Researcher: The target is an XRE family transcriptional regulator from Clostridium perfringens, possibly just one domain of it. The site is mostly helical and sets acidic, basic and oily side chains close together, so an antibody has to answer charges and cover greasy surface at once. Which side chains manage both? Residues are numbered straight along each chain.
Target: MIMKINNKEYIDKVNELRMLRKRLKLSLKQVGENLNISRSALSQFEAFRATLSNENIKKYERLLEKIQTYR
Starting heavy-chain and light-chain variable domains: VH: EVQLVESGGSVVQPGRALRLSCAASGITDDENLDYWVRQAPGKGLEWLGVIKSDGSDKYYADSVKGRFTISRDNSKNTLYLQMNSLRIEDTAVYYCAKETMPFFKVQFGLDVWGQGTTVTVSS VL: QSVLTQPRSVSGSPGQSVTISCTGTSSDIGDYYGVSWYQQHPGKAPKFMIYDDSKRPSGVPDRFSGSKSGNTASLIISGLQAEDEADYYCSSQLTDVIIVFGGGTQLTVL

This is the structural model for those sequences.
Amino acid sequence: MIMKINNKEYIDKVNELRMLRKRLKLSLKQVGENLNISRSALSQFEAFRATLSNENIKKYERLLEKIQTYR
Amino acid sequence: EVQLVESGGSVVQPGRALRLSCAASGITDDENLDYWVRQAPGKGLEWLGVIKSDGSDKYYADSVKGRFTISRDNSKNTLYLQMNSLRIEDTAVYYCAKETMPFFKVQFGLDVWGQGTTVTVSS
Amino acid sequence: QSVLTQPRSVSGSPGQSVTISCTGTSSDIGDYYGVSWYQQHPGKAPKFMIYDDSKRPSGVPDRFSGSKSGNTASLIISGLQAEDEADYYCSSQLTDVIIVFGGGTQLTVL
């Protein structure tokens, strides 16, 4: 589990990812299949009940950025 | 299945212009990126540029920036490469390629390629 | 010069394994977008073989595999067949739209 250094910055990042996912109309299942992360882990991450590794947070960002670029 | 066919390659003199076309067929949507890539005789692959499917945002390699222009006509499902001020080093096979998202799976790579069209720049 | 360095040629015998390397700087082959690999037979268009360092597109045989460690990506071909004789290119995405290719590697099956 990765320690949070800045709660506001972390909360803002998670909210930005969740809102962008929803704007792109992507389900947690679709994100999970692309990232090889369970739907449950992503749900808990977006609900602030668990964290993802820094690597997986970056992969989530790059996935959403790429899908946004296609559209 | 998406298929790409390039056309417009010919023999031209240095300083001339040429327009290449890339016709797409099969099921296509607006969730992809279109690329031009070239290959000089006996050499490797060289990325030239990319355009988004809606015709916005275009990016070019430094080697062709200012001389080449990528465009699309979505009513014809056709990608274009306008090549101006051609040089001998532009002699190559020119490929169009797509980065697609089959079944909402992002592949981060060029999964569809045309067969290529040959441009020869010679005096 | 290509920013991604590949050996000029490699060779192997039928049934053996070969590895083709692709090396760049951390900025050219970093963690964010991954490396892809393309196979090109003479006179043919490139074929998409590996993406995101190690994933295979549908229809690519599992004897083709990829990996990345540090700034070096590798294409591994096991159980070499005569039809594997081709040129192989690595590619890295530098941004969501900008890509670079390696210089290519000629594989000979002896």

Modeller: Every structure and every binding outcome discussed here comes from computer prediction, not from a measurement. The starting antibody is the first baseline, and an edit joins it only when the mutant is predicted to do better.

Researcher: Take two heavy-chain edits: isoleucine in place of Ser53 in CDR-H2, and valine in place of Glu99 in CDR-H3. What happens?

Modeller: The predicted effect is strongly negative, so the baseline stays. In it, heavy-chain Glu99 forms a salt bridge with the target's Lys66 and hydrogen-bonds to and packs against Tyr70, while Ser53 only grazes Tyr70. The mutant has no trustworthy placement on the target. Valine cannot pair with a lysine's charge, which may be the larger loss, but the edits are not separated.

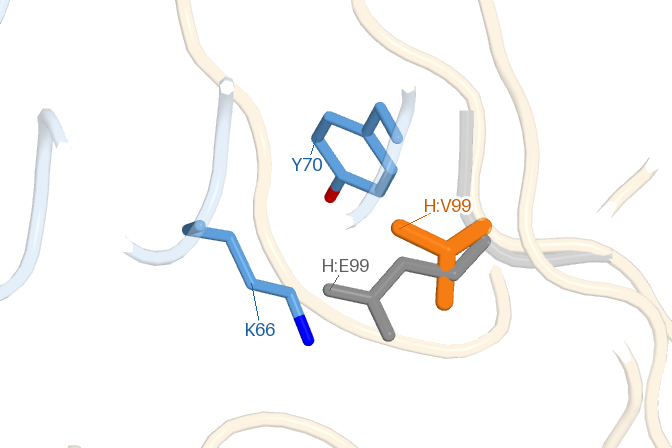
Heavy-chain valine (orange) in place of Glu99 (gray), laid onto the earlier design's pose, with target residues Lys66 and Tyr70 in blue. Throughout, dashed lines are the polar contacts of just the one model drawn; a bond that most other predictions lack is treated as absent in the text.

Researcher: Now proline in place of heavy-chain Leu33, in CDR-H1, with asparagine in place of light-chain Asp96, in CDR-L3?

Modeller: This mutant is predicted to diminish binding severely, and neither edit is kept. Leu33 packs on the target's Thr69 and Tyr70. Asp96 hydrogen-bonds to Thr69 and, through its backbone, to Lys66, yet its negative charge sits near Glu65. Asparagine removes that repulsion, so losing leucine is perhaps the likelier problem. With no dependable pose, this remains a guess.

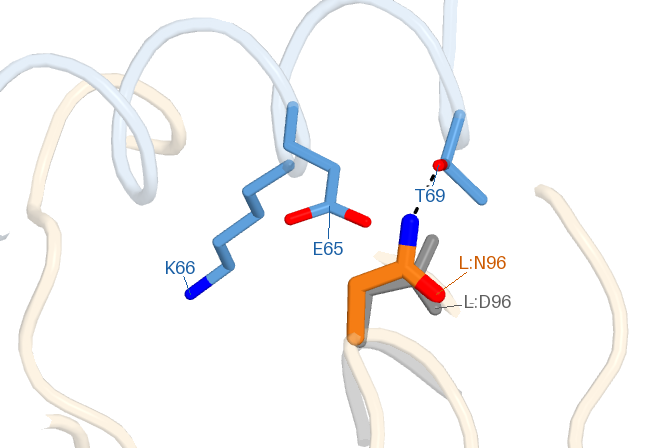
Light-chain asparagine in place of Asp96, with target residues Glu65, Lys66 and Thr69.

Researcher: What about a milder swap at the same heavy-chain position, isoleucine in place of Leu33, joined by tryptophan in place of Met101 in CDR-H3?

Modeller: It is expected to hurt badly, and the baseline holds. Met101 packs on the target's Ile67 and Tyr70, next to the Thr69 and Tyr70 contacts of Leu33. Tryptophan is much bulkier than methionine and may not fit, but the model finds no convincing pose to show whether it or isoleucine is responsible.

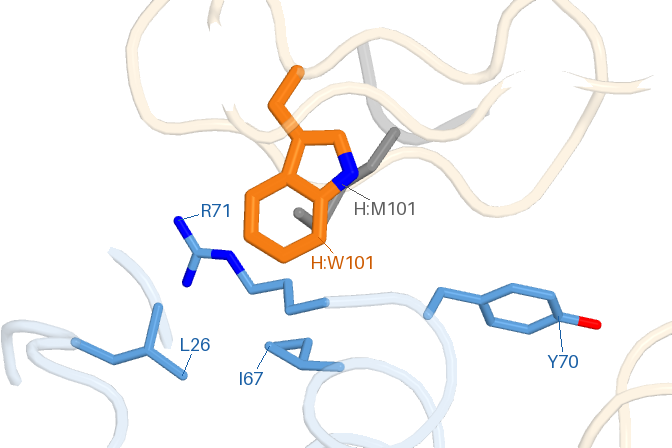
Heavy-chain tryptophan in place of Met101, with target residues Leu26, Ile67, Tyr70 and Arg71.

Researcher: And glutamine in place of heavy-chain Leu33, with asparagine in place of light-chain Tyr33 in CDR-L1?

Modeller: Affinity is expected to be greatly reduced, so both edits are dropped. Light-chain Tyr33 makes only marginal contact with the target's Arg62 and Glu65, whereas heavy-chain Leu33 packs firmly on Thr69 and Tyr70. Glutamine puts a polar group where an oily one was, a plausible cause, though the pair leaves it unproven and the binding mode is lost.

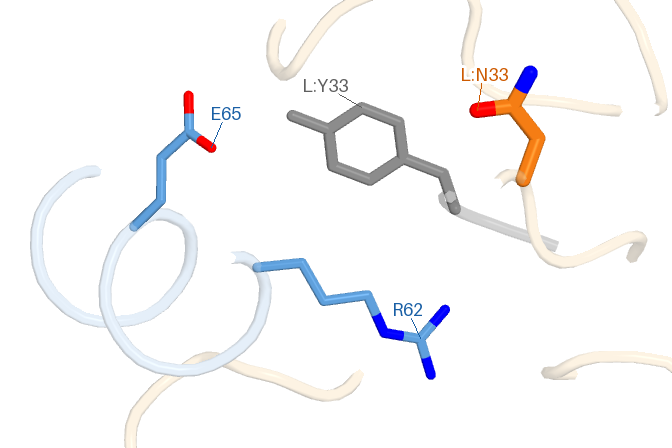
Light-chain asparagine in place of Tyr33, laid onto the earlier design's pose, with target residues Arg62 and Glu65.

Researcher: Try a single edit, then: histidine in place of heavy-chain Leu33.

Modeller: Even alone, it is predicted to diminish binding drastically; leucine stays in the baseline. Here nothing else can take the blame. Histidine is aromatic but more polar than leucine, which probably suits the packing against the target's Thr69 and Tyr70 less well. The prediction offers no reliable new contacts to check that against.

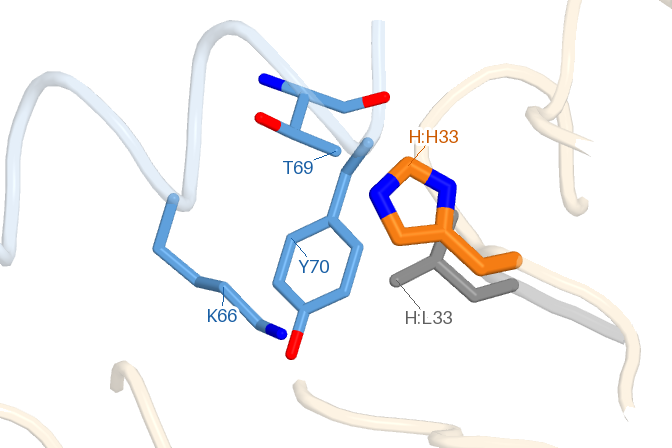
Heavy-chain histidine in place of Leu33, laid onto the earlier design's pose, with target residues Lys66, Thr69 and Tyr70.

Researcher: Consider two CDR-H3 phenylalanines in the heavy-chain, with leucine in place of Phe104 and leucine in place of Phe108.

Modeller: The predicted effect is heavily negative, and both phenylalanines remain. Phe108 packs on the target's Arg62 and Lys66; Phe104 is held by a backbone hydrogen bond to Asn34. Leucine is smaller and not aromatic, so it may cover the two basic side chains less well at 108. The mutant's pose is too uncertain to divide the loss.

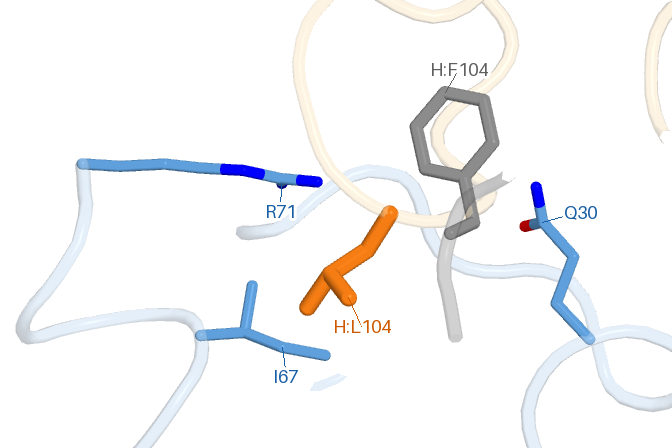
Heavy-chain leucine in place of Phe104, with target residues Gln30, Ile67 and Arg71.

Researcher: What if the heavy-chain takes arginine in place of Leu33 and serine in place of Glu99?

Modeller: This is expected to hurt very much, leaving the baseline unchanged. The edits turn an oily contact with the target's Thr69 and Tyr70 into a charged one, and remove the acid that pairs with Lys66. The net shift toward positive charge near a lysine is a reasonable suspect, though no credible complex emerges to test it.

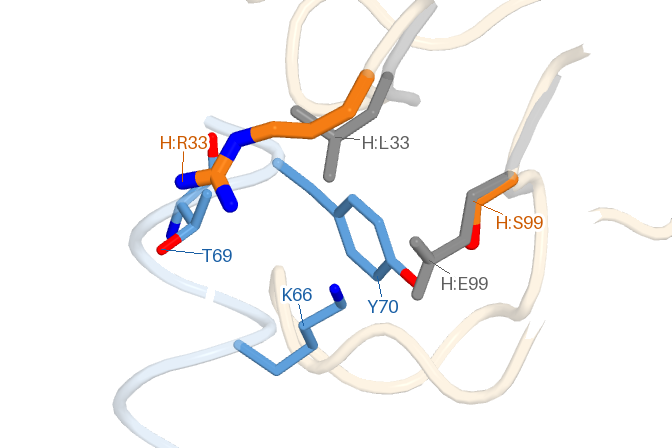
Heavy-chain arginine in place of Leu33 and serine in place of Glu99, laid onto the earlier design's pose, with target residues Lys66, Thr69 and Tyr70.

Researcher: Next, valine in place of heavy-chain Met101 and aspartate in place of light-chain Tyr33?

Modeller: Binding is predicted to fall sharply, and neither edit is carried forward. Valine is shorter than the methionine that packs on the target's Ile67 and Tyr70. Aspartate brings a negative charge near Glu65, though Arg62 is also close by. Either could matter; with the interface unresolved, the contacts cannot say which.

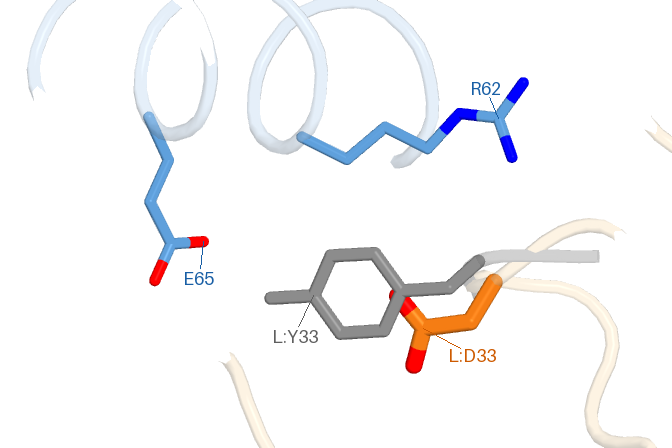
Light-chain aspartate in place of Tyr33, laid onto the earlier design's pose, with target residues Arg62 and Glu65.

Researcher: Now serine in place of heavy-chain Asn32, in CDR-H1, with threonine in place of light-chain Asp96.

Modeller: This mutant is predicted to boost binding, and it becomes the new baseline. Heavy-chain residue 32 grazes the target's Tyr70 before and after. Thr96 keeps the hydrogen bonds to Lys66 and Thr69, and packs on Glu65, Lys66 and Thr69. Removing a negative charge beside Glu65 probably helps, although the serine edit is not tested apart. Elsewhere, heavy-chain Phe104 gains packing on Gln30, and Val106 loses its packing on Tyr70.

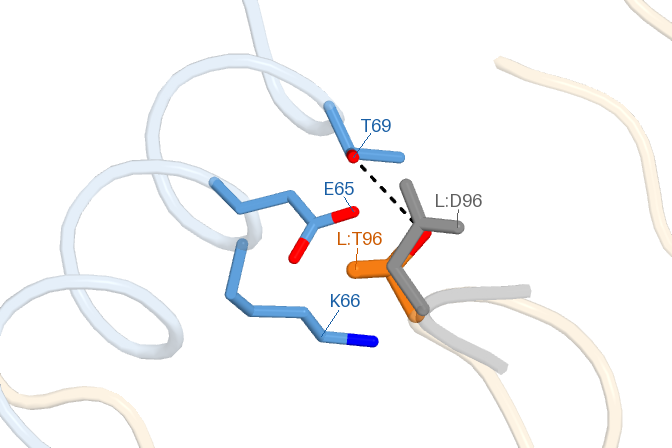
Light-chain threonine in place of Asp96, with target residues Glu65, Lys66 and Thr69.

Researcher: On that baseline, aspartate in place of heavy-chain Glu99 and asparagine in place of light-chain Tyr32, in CDR-L1?

Modeller: The predicted effect is negative, clearly but not drastically, so the baseline stands. Asp99 keeps the salt bridge with the target's Lys66 and the hydrogen bond to Tyr70, but loses the packing on Tyr70, perhaps because it is shorter. Light-chain Asn32 swaps packing on Arg62 for a backbone hydrogen bond to it. Light-chain Asp31 gains a salt bridge with Arg62, while Gln93 loses its hydrogen bond to Lys66. The pair hides each edit's share.

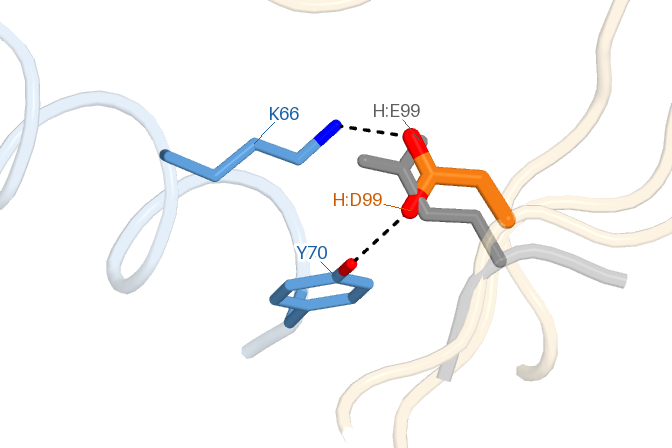
Heavy-chain aspartate in place of Glu99, with target residues Lys66 and Tyr70.

Researcher: And isoleucine in place of heavy-chain Lys105, in CDR-H3, with alanine in place of light-chain Tyr32?

Modeller: Together they are expected to enhance affinity, and both enter the baseline. Lys105 merely skims the target's Asn34; Ile105 packs on Glu33, and this added contact may contribute. Light-chain Ala32 gives up the tyrosine's packing on Arg62 but makes a backbone hydrogen bond to the same residue. The contacts do not show whether alanine itself helps or is just tolerated.

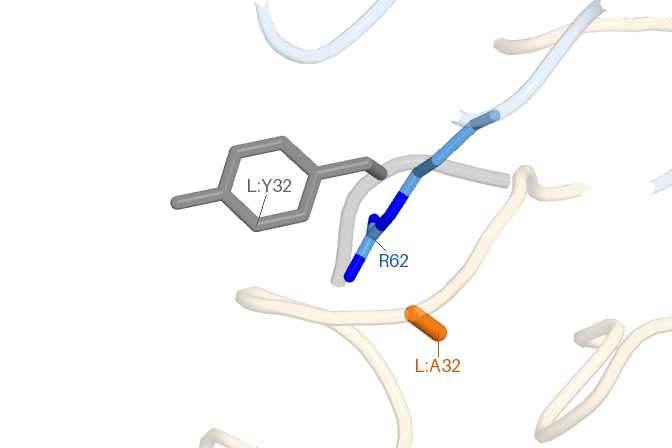
Light-chain alanine in place of Tyr32, with the old binder laid onto the new pose and target residue Arg62.

Researcher: Look at CDR-H2: serine in place of heavy-chain Lys52, alone.

Modeller: A large loss of binding is predicted, and lysine stays. Its side chain hydrogen-bonds to the backbone of the target's Arg71. Serine is much shorter and probably cannot reach as far, but no steady pose is available to confirm the broken contact.

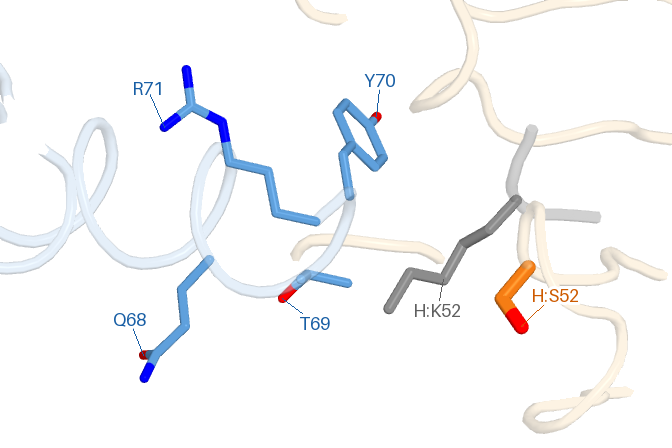
Heavy-chain serine in place of Lys52, with target residues Gln68, Thr69, Tyr70 and Arg71.

Researcher: Also in CDR-H2, lysine in place of heavy-chain Asp57?

Modeller: The predicted effect is close to neutral, so the edit is not adopted. Neither aspartate nor lysine holds a lasting contact with the target here, which fits the lack of change despite the reversed charge.

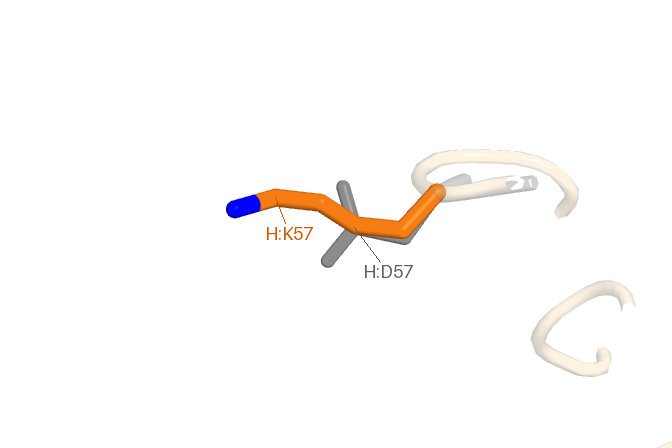
Heavy-chain lysine in place of Asp57, with no target residue close enough to be drawn.

Researcher: What does tryptophan in place of heavy-chain Phe108 do by itself?

Modeller: It is predicted to improve binding, and Trp108 joins the baseline. Both side chains pack on the target's Lys66, so the listed contact is the same. Tryptophan's larger aromatic surface may cover that lysine better, and as a lone edit it earns the credit.

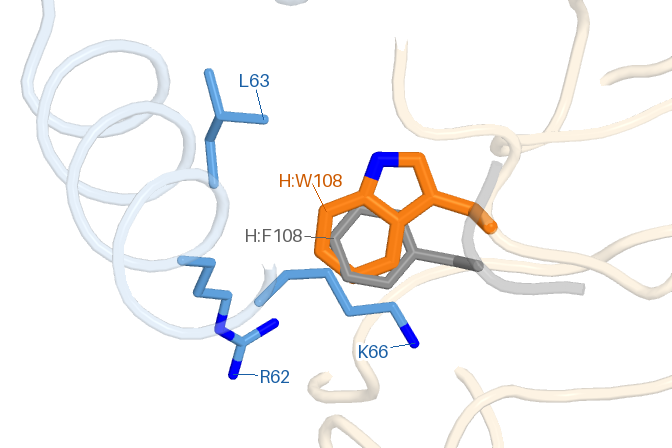
Heavy-chain tryptophan in place of Phe108, with target residues Arg62, Leu63 and Lys66.

Researcher: With tryptophan in place, consider serine in place of heavy-chain Lys52 again, now with tyrosine in place of light-chain Ala32.

Modeller: The mutant is expected to reduce affinity plainly, and the baseline is kept. Tyr32 packs on the target's Glu55, Lys58 and Arg62, yet Ser52 only brushes Thr69, losing lysine's packing on Thr69 and Arg71 and its hydrogen bond to the Arg71 backbone. Heavy-chain Ser53 and light-chain Gln93 gain hydrogen bonds to Tyr70's backbone and to Lys66. Against that, heavy-chain Leu33 loses Thr69, Ile105 loses Glu33, and light-chain Tyr33 loses its hydrogen bond to Glu65. The shorter serine may explain part of this.

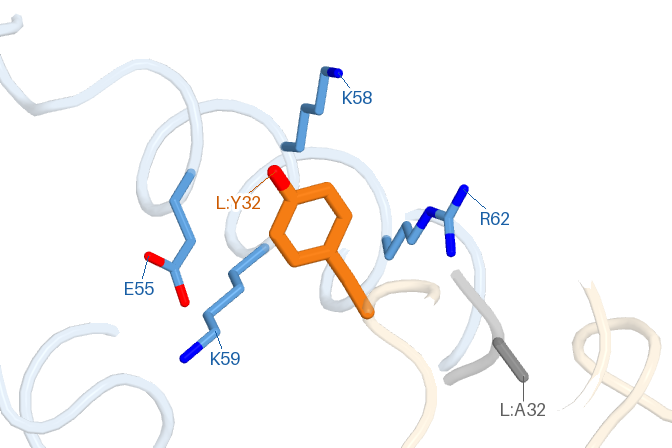
Light-chain tyrosine in place of Ala32, with the old binder laid onto the new pose and target residues Glu55, Lys58, Lys59 and Arg62.

Researcher: Suppose both CDR-H2 edits go in together, serine in place of heavy-chain Lys52 and lysine in place of Asp57?

Modeller: Almost no change in binding is predicted, and the baseline stays as it is. Ser52 touches the target only lightly, but Lys57 now hydrogen-bonds to the Arg71 backbone, as Lys52 does in the baseline. That suggests one lysine can stand in for the other. Heavy-chain Ser53 also gains a backbone hydrogen bond with Tyr70, while Glu31 loses its packing there.

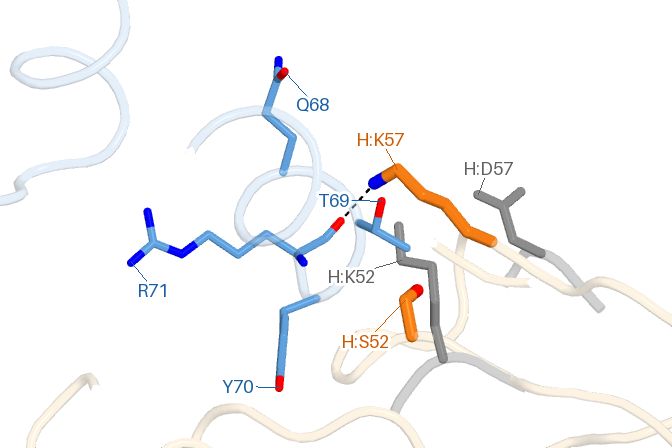
Heavy-chain serine in place of Lys52 and lysine in place of Asp57, with target residues Gln68, Thr69, Tyr70 and Arg71.

Researcher: And threonine in place of heavy-chain Ile105, with arginine in place of light-chain Tyr33?

Modeller: This is predicted to weaken binding severely, so neither edit is retained. Ile105 packs on the target's Glu33; light-chain Tyr33 packs on Arg62 and Glu65 and hydrogen-bonds to Glu65. Arginine adds positive charge beside Arg62, a possible cause, but the threonine edit is just as open to suspicion, and the pose is not reliable.

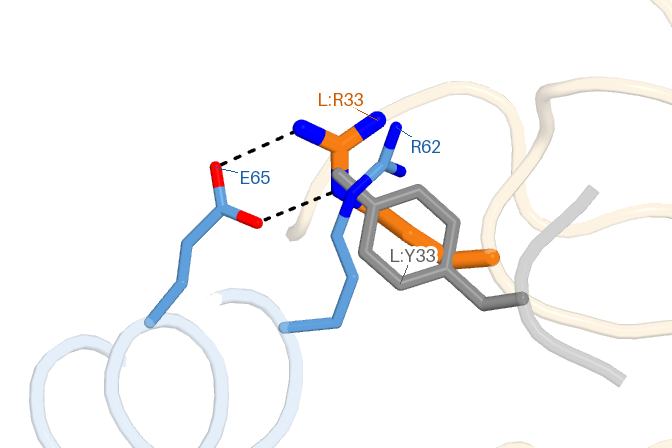
Light-chain arginine in place of Tyr33, with target residues Arg62 and Glu65.

Researcher: Where does that leave the design?

Modeller: The overall best is the baseline with heavy-chain Ser32, Ile105 and Trp108 and light-chain Ala32 and Thr96. It is predicted to bind far better than the start, with moderate confidence in its interface.
Final heavy-chain and light-chain variable domains: VH: EVQLVESGGSVVQPGRALRLSCAASGITDDESLDYWVRQAPGKGLEWLGVIKSDGSDKYYADSVKGRFTISRDNSKNTLYLQMNSLRIEDTAVYYCAKETMPFFIVQWGLDVWGQGTTVTVSS VL: QSVLTQPRSVSGSPGQSVTISCTGTSSDIGDAYGVSWYQQHPGKAPKFMIYDDSKRPSGVPDRFSGSKSGNTASLIISGLQAEDEADYYCSSQLTTVIIVFGGGTQLTVL

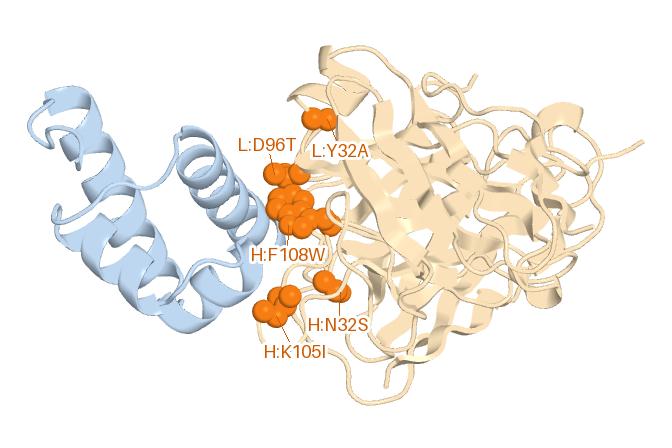
The whole final complex, with the target in pale blue, the binder in pale orange, and the side chains that differ from the start as orange spheres.

Researcher: So what does this target want from a binder?

Modeller: The predictions favor an oily heavy-chain Leu33 against the target's Thr69 and Tyr70. All five replacements tried fail, though only histidine is tested alone. They favor an acid at heavy-chain 99 to pair with Lys66, with glutamate looking better than aspartate, and a broad aromatic at 108 over that same lysine, where tryptophan has the clearest support. Met101 seems worth keeping against Ile67 and Tyr70, as does Ile105 against Glu33, but those positions change only in pairs. In CDR-H2, a lysine at 52 or 57 should reach the Arg71 backbone.

On the light-chain, position 96 favors a small, uncharged side chain that can hydrogen-bond, such as threonine. Tyr33 looks best left alone beside Arg62 and Glu65, and alanine suffices at 32; both readings rest on paired edits. What to avoid is a polar or charged side chain at heavy-chain 33, loss of the acid at 99, a serine at 52 with no lysine to compensate, and, more tentatively, new negative charge near Glu65 or new positive charge near Arg62.